# Fitting a nanobody to an ASCH domain protein

The site on this ASCH domain-containing protein from Agaricomycetes mixes charged side chains with aromatic and aliphatic ones. A binder must cover the greasy surfaces while offering partners to any charges it shields from water. The complexes here are predicted structures, and each effect on binding is computed from them, not measured.

Target: MKKRKSEASSSSQSKRSRASKSSSPATSKADILISIKPVYMNHILQRTKNHEFRKYLISNTVERMWLYVSSPDQTLRYIATISRGKTPGEIEVEDGMGNADFNAGLQGVAAYAYEIKELYQLNEPLALTEMQERYGATFPQRFSYMSEKMVGEIVLEDQIRLF

Starting nanobody: EVQLVESGGGLVQPGGSLRLSCAASGFAMSKYVMSWVRQAPGKGLEWVADISSNGDYTYYVDSVKGRFTISRDNAKKSLYLQMNSLRAEDTAVYYCARDTFPSSDGELYQHRGQGTLVTVSS

A model of the two together, with the target as the first chain:
């Protein structure tokens, strides 16, 4: 993805000539903002939970979940690198929370599992209001793609790697 | 088959206490987050409390924090809710629930019991 410039080099003319082009901020298709309850986040931290389970398929372009820890915490605190979506039977090591039931199809809904491969802790956690004010973040019921601005300003390699 | 059976509800005066119990069967309770949820007359389901699979971490909705205590005994396959300093606003049917998939947000609690009624009235 090419970073949008305020004007100049490749051509400021292309921005003017496309006045009716979409005004929505550019997003990173590799990065989603997703919420998680504090109790489950603690299980990830303890390494007793190693897959995130959702009812919906997340695009194969997504490499990272930016984890907003929901009420009462209400703070973006972690980034997880994830696998592509797995379907029942595809979790090879069933020793994590929910894994055996997922593989057996016991939940019954078209559910997907995303292996949590690496976990990073943000040096500067962001409260909900700060995310909205600094980055215009929106919180749909499922997930939203991260803005390129936010991903560019919060560099993964600078964060604290927990595993 | 997942089964959850709540008990311990009743009529209590404001400021009183009740202890709710939930007997779980048909699944390995020790592997799951467990929750209490409630439904006031004419209202939707309200989340009340979560407890981690080993019991070490608990979380509460703000309106009950400091008054209610969730606990579990995995050996007995039992979940509890100690409710102190009860208020009229706590009147509801209380349900024991196995949380739907670890970390699924916004989903209805598909594995819950029939509930136990708590009425707080003078």
């Amino acid at each position: 993805m090419k970073k949008r410039k305020s004007e100049a080099s490749s051509s400021s003319q292309s921005k003017r000539s496309r006045a009716s082009k979409s005004s929505s901020p550019a997003t990173s298709k590799a990065d989603i903002l997703i919420s998680i309850k504090p109790v489950y986040m603690n299980h990830i931290l303890q390494r007793t939970k190693n897959h995130e389970f959702r009812k919906y398929l997340i695009s194969n372009t997504v490499e990272r979940m930016w984890l907003y820890v929901s009420s009462p915490d209400q703070t973006l605190r972690y980034i997880a690198t994830i696998s592509r979506g797995k379907t029942p039977g595809e979790i090879e090591v069933e020793d994590g929370m929910g894994n055996a039931d997922f593989n057996a199809g016991l939940q019954g809904v078209a559910a997907y599992a995303y292996e949590i491969k690496e976990l990073y802790q943000l040096n500067e956690p962001l409260a909900l209001t700060e995310m909205q004010e600094r980055y215009g973040a929106t919180f749909p019921q499922r997930f939203s793609y991260m803005s390129e601005k936010m991903v560019g300003e919060i560099v993964l390699e600078d964060q604290i790697r927990l595993f | 088959e997942v089964q959850l059976v709540e008990s311990g509800g009743g009529l209590v005066q404001p400021g009183g206490s009740l202890r709710l119990s939930c007997a779980a069967s048909g699944f390995a309770m020790s592997k799951y987050v467990m929750s209490w949820v409630r439904q006031a007359p004419g209202k939707g389901l309200e989340w009340v409390a979560d407890i981690s699979s080993n019991g070490d971490y608990t979380y509460y909705v703000d309106s009950v924090k400091g008054r209610f205590t969730i606990s579990r005994d995995n050996a007995k396959k039992s979940l509890y809710l100690q409710m102190n300093s009860l208020r009229a606003e706590d009147t509801a049917v209380y349900y024991c629930a196995r949380d739907t998939f670890p970390s699924s947000d916004g989903e209805l609690y598909q594995h819950r019991g029939q509930g136990t009624l708590v009425t707080v009235s003078s």

Numbering is sequential along each chain, not by an antibody scheme. Residues belong to the binder unless marked as the target's. Each mutant is made from the template, the best design so far.

## 1. What does Y57V + T100D + F101R do?

Prediction: The mutant binds better and becomes the template. In CDR3, Asp100 gains contact with target Val109, while Arg101 trades target Phe53 and Phe102 for target Tyr40. Val57 still meets target Asn42. The pose shifts, adding a salt bridge from Lys31 to target Asp101. No single mutation can be credited.

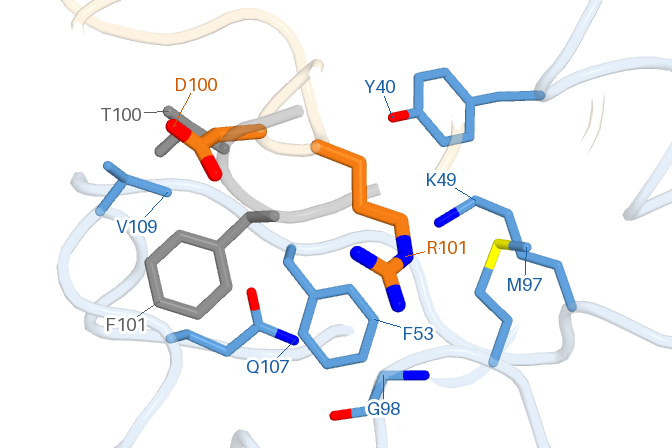
F101R and T100D near target Tyr40, Phe53 and Val109, with old side chains gray, new ones orange and target residues blue. In every panel, a dashed line is a polar contact in that particular model; the text goes by what most predictions agree on, which may be fewer bonds.

## 2. How does K31H + D99Y + R101L fare?

Prediction: Binding is far worse, with no reliable pose. The template's Lys31 pairs with target Asp101, Asp99 with target Lys37, and Arg101 rests against target Tyr40. Lost charge pairs or tyrosine's bulk may be responsible.

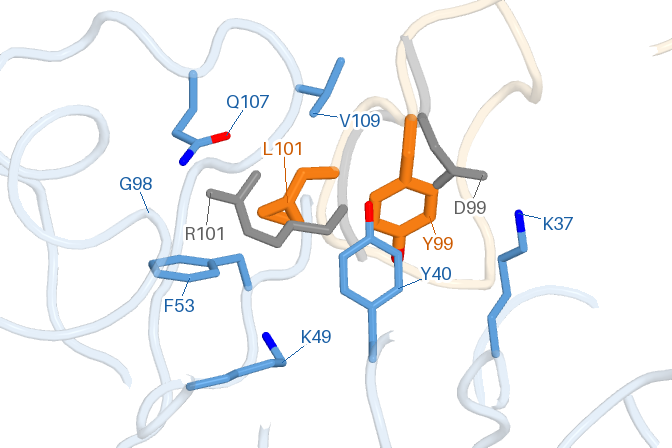
R101L and D99Y laid onto the template's pose, near target Lys37 and Tyr40.

## 3. What follows from D99S + S103L + D105S?

Prediction: A much weaker binder is expected, and its placement is uncertain. Neutral serines cannot reproduce the salt bridges from Asp99 and Asp105 to target Lys37 and Arg142, and Leu103 apparently fails to compensate.

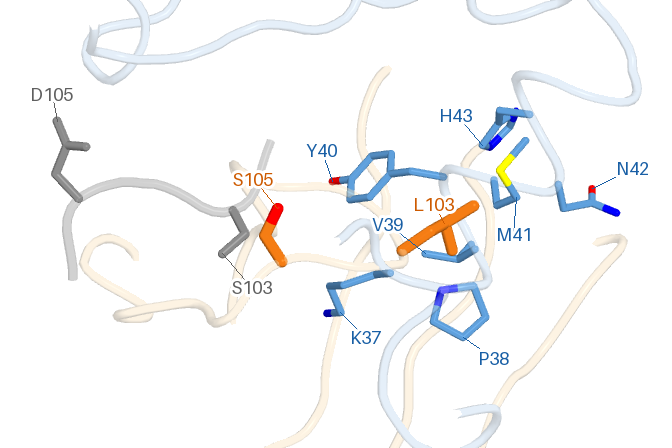
D105S and S103L laid onto the template's pose, with target Lys37 through His43.

## 4. What about S53R + D99L + D100E?

Prediction: This mutant binds far more weakly and finds no convincing pose. Leucine cannot make Asp99's polar bonds to target Lys37 and Tyr40, though the longer side chains at 53 and 100 could also interfere.

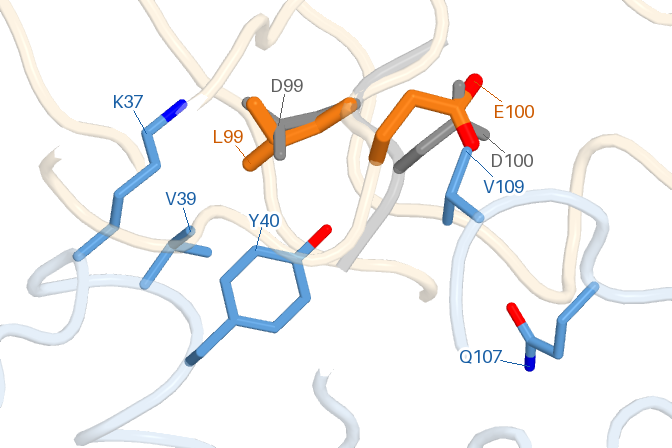
D99L and D100E laid onto the template's pose, near target Lys37, Tyr40 and Val109.

## 5. How does V57Y + R101N + Y109D compare?

Prediction: It binds far worse. Tyr57 adds a hydrogen bond to target Gln46, and Asp109 a salt bridge to target Lys55. However, target Tyr40 loses Arg101's packing and a backbone hydrogen bond with Asp99, which may outweigh those gains.

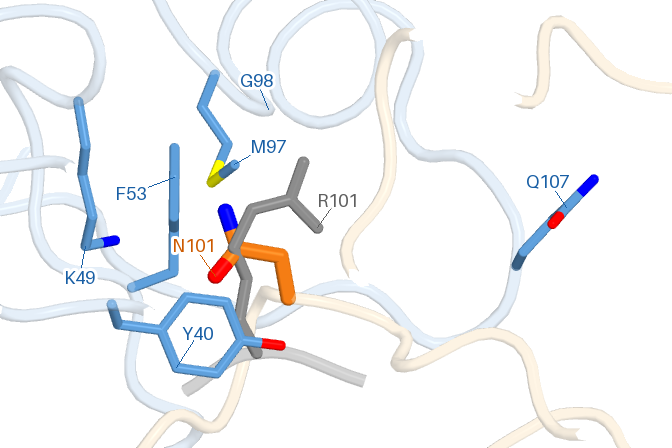
R101N near target Tyr40 and Met97.

## 6. What does V57I + S104H + E107R change?

Prediction: Binding is weaker. Glu107 pairs with target Lys55, whereas Arg107 lies beside target Lys37, suggesting repulsion between positive charges. Position 104 moves from target Lys55 to target Ser35, and Ile57 stays against target Asn42.

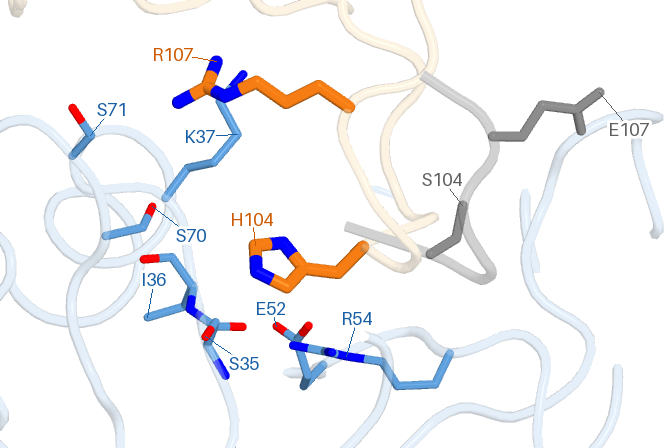
S104H and E107R near target Ser35 and Lys37.

## 7. What does S53T do?

Prediction: The mutant binds more tightly and is carried forward. In CDR2, Ser53 only grazes target His43 and Met97, while Thr53 sits against that histidine. Its extra methyl group probably improves the fit to this target helix.

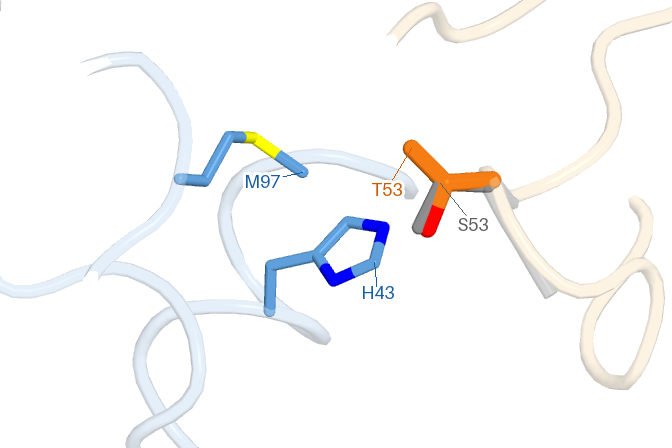
S53T near target His43 and Met97.

## 8. How does D50P + S52T + Y59W fare?

Prediction: Far worse binding is expected, without a dependable pose. Proline removes Asp50's salt bridge to target Lys37 and may distort CDR2. The larger residues at 52 and 59 could also disturb packing against target His43, Pro38 and Val39.

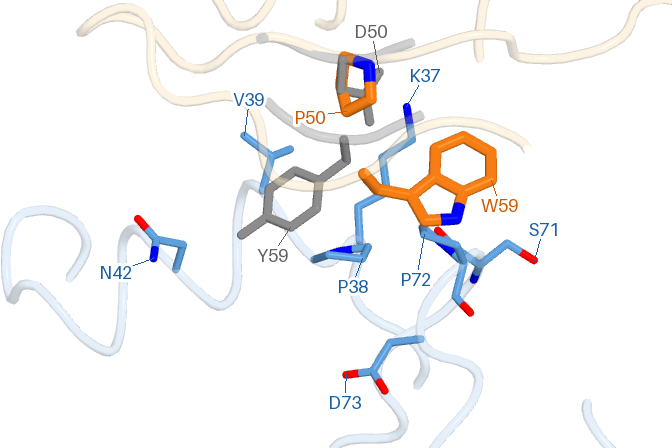
Y59W and D50P laid onto the template's pose, near target Lys37, Pro38 and Val39.

## 9. What follows from D99G + R101F + D105P?

Prediction: This is a stronger binder, and it becomes the template. The pose shifts: Phe101 lies against target Phe53, Gly98 and Val109, and Pro105 against target Ser35, Ile36 and Ser70. Salt bridges from Asp99 and Lys31 disappear, but Asp100 and Ser103 gain backbone hydrogen bonds with target Tyr40 and Lys37, respectively. Flexible glycine and rigid proline may reshape CDR3, offsetting the loss of Asp99 as earlier mutants could not.

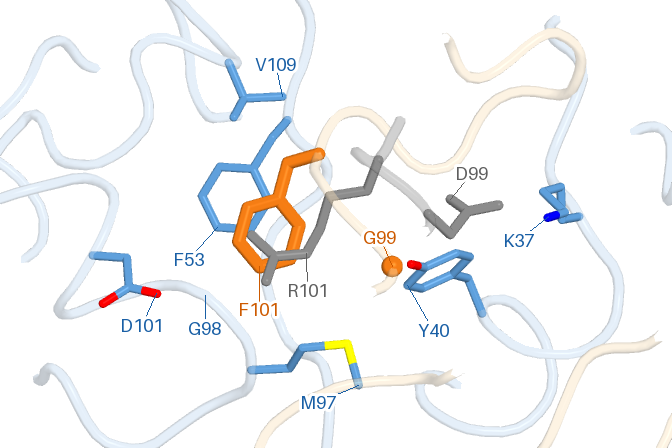
R101F and D99G near target Tyr40, Phe53 and Val109.

## 10. What about Y59N?

Prediction: Binding is much weaker. Tyr59 covers target Pro38 and Val39, but Asn59 holds no lasting contact and the binder moves. A small amide seems a poor substitute for a ring on this hydrophobic patch.

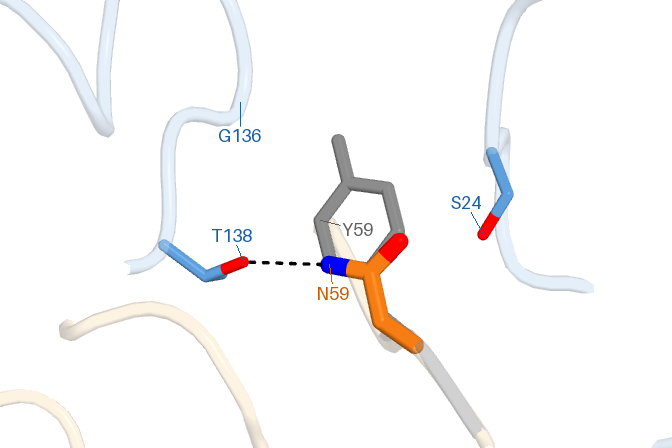
Y59N with the template laid onto the new pose, near target Ser24, Gly136 and Thr138.

## 11. How does F101Y + P105Q + H111N compare?

Prediction: It binds far worse. Tyr101 and Gln105 find hydrogen bonds, including to target Asp101 and Arg54, but give up most of the earlier packing. Asn111 loses target Gln107, and Ser103 its backbone bond. The new polar contacts may not repay the cost of shedding water.

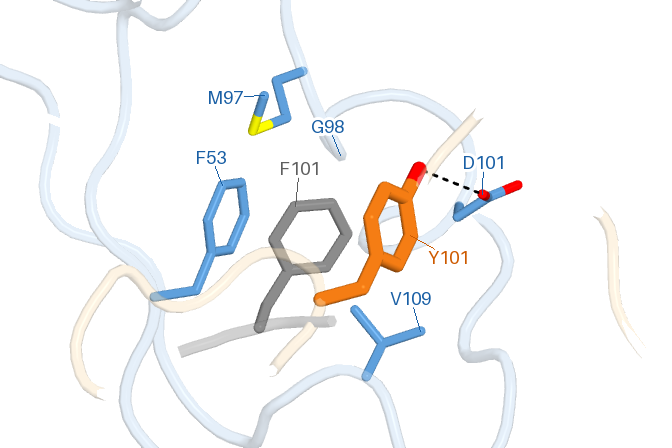
F101Y near target Phe53, Asp101 and Val109.

## 12. What does Y32F + S35G + I51V change?

Prediction: A far weaker binder results. In CDR1, Phe32 lacks the hydroxyl that bonds to target Asp101. Ser35 and Ile51 hardly reach the target, so their replacements may act through the nanobody's own structure.

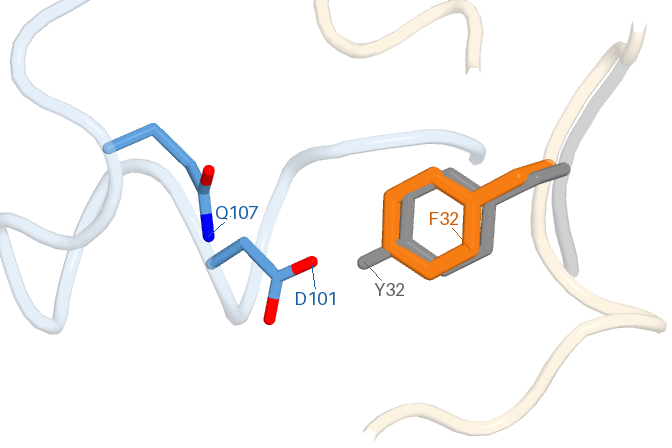
Y32F near target Asp101 and Gln107.

## 13. How does N54S + V57Y + E107A fare?

Prediction: The mutant binds much more weakly. Alanine removes Glu107's salt bridge, made in this template with target Lys37, and Ser103's backbone bond to that lysine also goes. Ser54 remains off the interface, while Tyr57 still meets target Asn42.

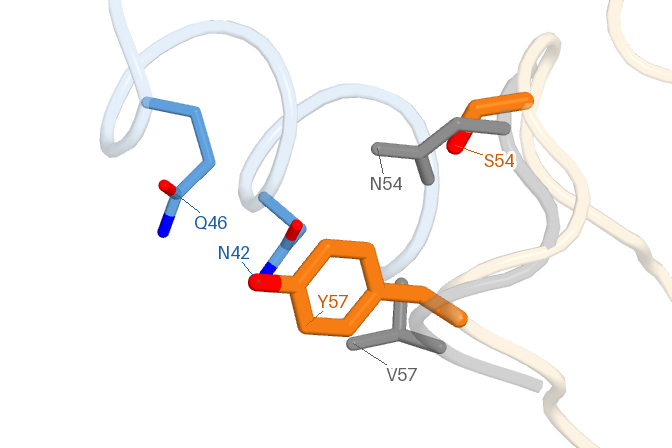
V57Y and N54S near target Asn42 and Gln46.

## 14. What does V57Y do alone?

Prediction: It is enough to make binding far worse. Valine and tyrosine both contact target Asn42, so local contacts do not explain the drop. Glu107 loses its bridge to target Lys37, suggesting an indirect effect.

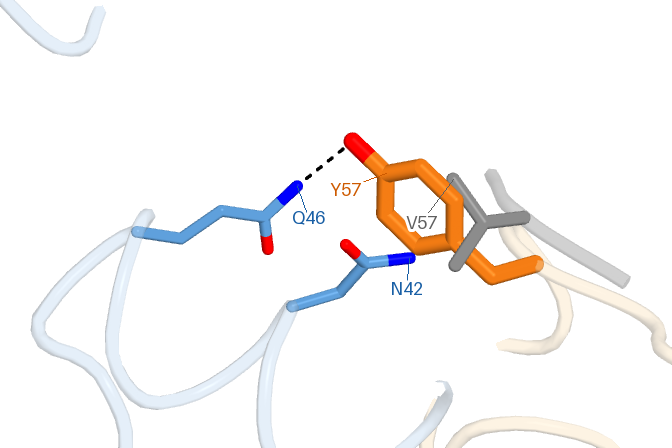
V57Y near target Asn42 and Gln46.

## 15. What follows from V33I + Y59V + G99Y?

Prediction: Much weaker binding is expected, and no trustworthy pose emerges. Val59 removes the ring covering target Pro38 and Val39, while added bulk at 33 and 99 may crowd target Tyr40.

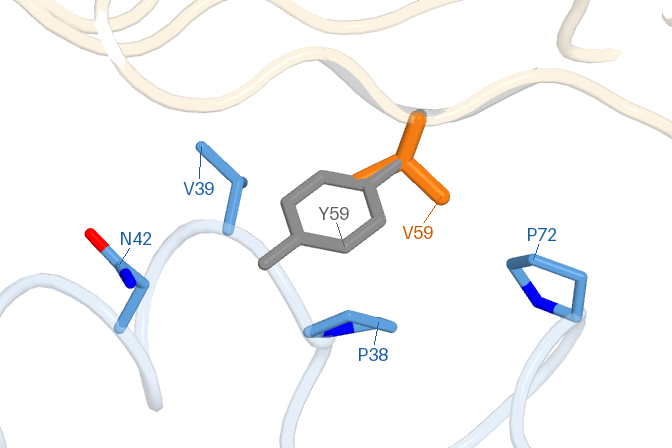
Y59V laid onto the template's pose, near target Pro38 and Val39.

## What this target wants

Mutant 9 is the best design overall, predicted to bind far better than the start. It carries S53T + Y57V + D99G + T100D + D105P, with the original Phe101 restored.

Final nanobody: EVQLVESGGGLVQPGGSLRLSCAASGFAMSKYVMSWVRQAPGKGLEWVADISTNGDVTYYVDSVKGRFTISRDNAKKSLYLQMNSLRAEDTAVYYCARGDFPSSPGELYQHRGQGTLVTVSS

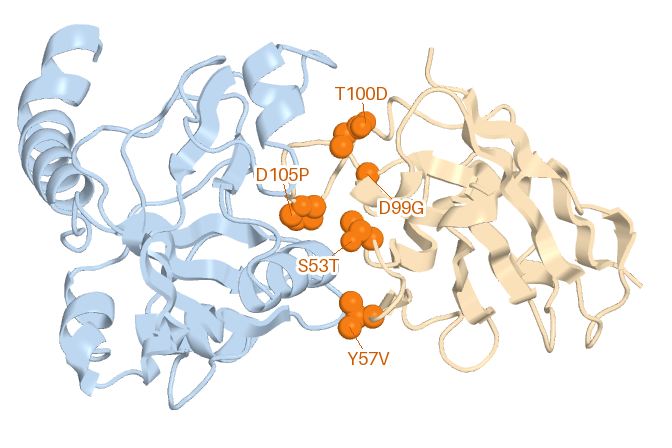
The final complex, with the target pale blue, the binder pale orange and side chains differing from the start as orange spheres.

The predictions favor acidic side chains at binder positions 50 and 107 to meet target Lys37, and a hydroxyl on Tyr32 for target Asp101. Along the target helix, they favor an aromatic ring at 59, compact valines at 33 and 57, and threonine at 53. In CDR3, they favor Gly99, Phe101 and Pro105 as a set, combining close packing with backbone hydrogen bonds at Asp100 and Ser103.

The clearest things to avoid are tyrosine at 57 and asparagine at 59, each tested alone. Combined mutations also argue against positive charge at 107, bulk at 99, and exchanging CDR3's hydrophobic packing for polar contacts.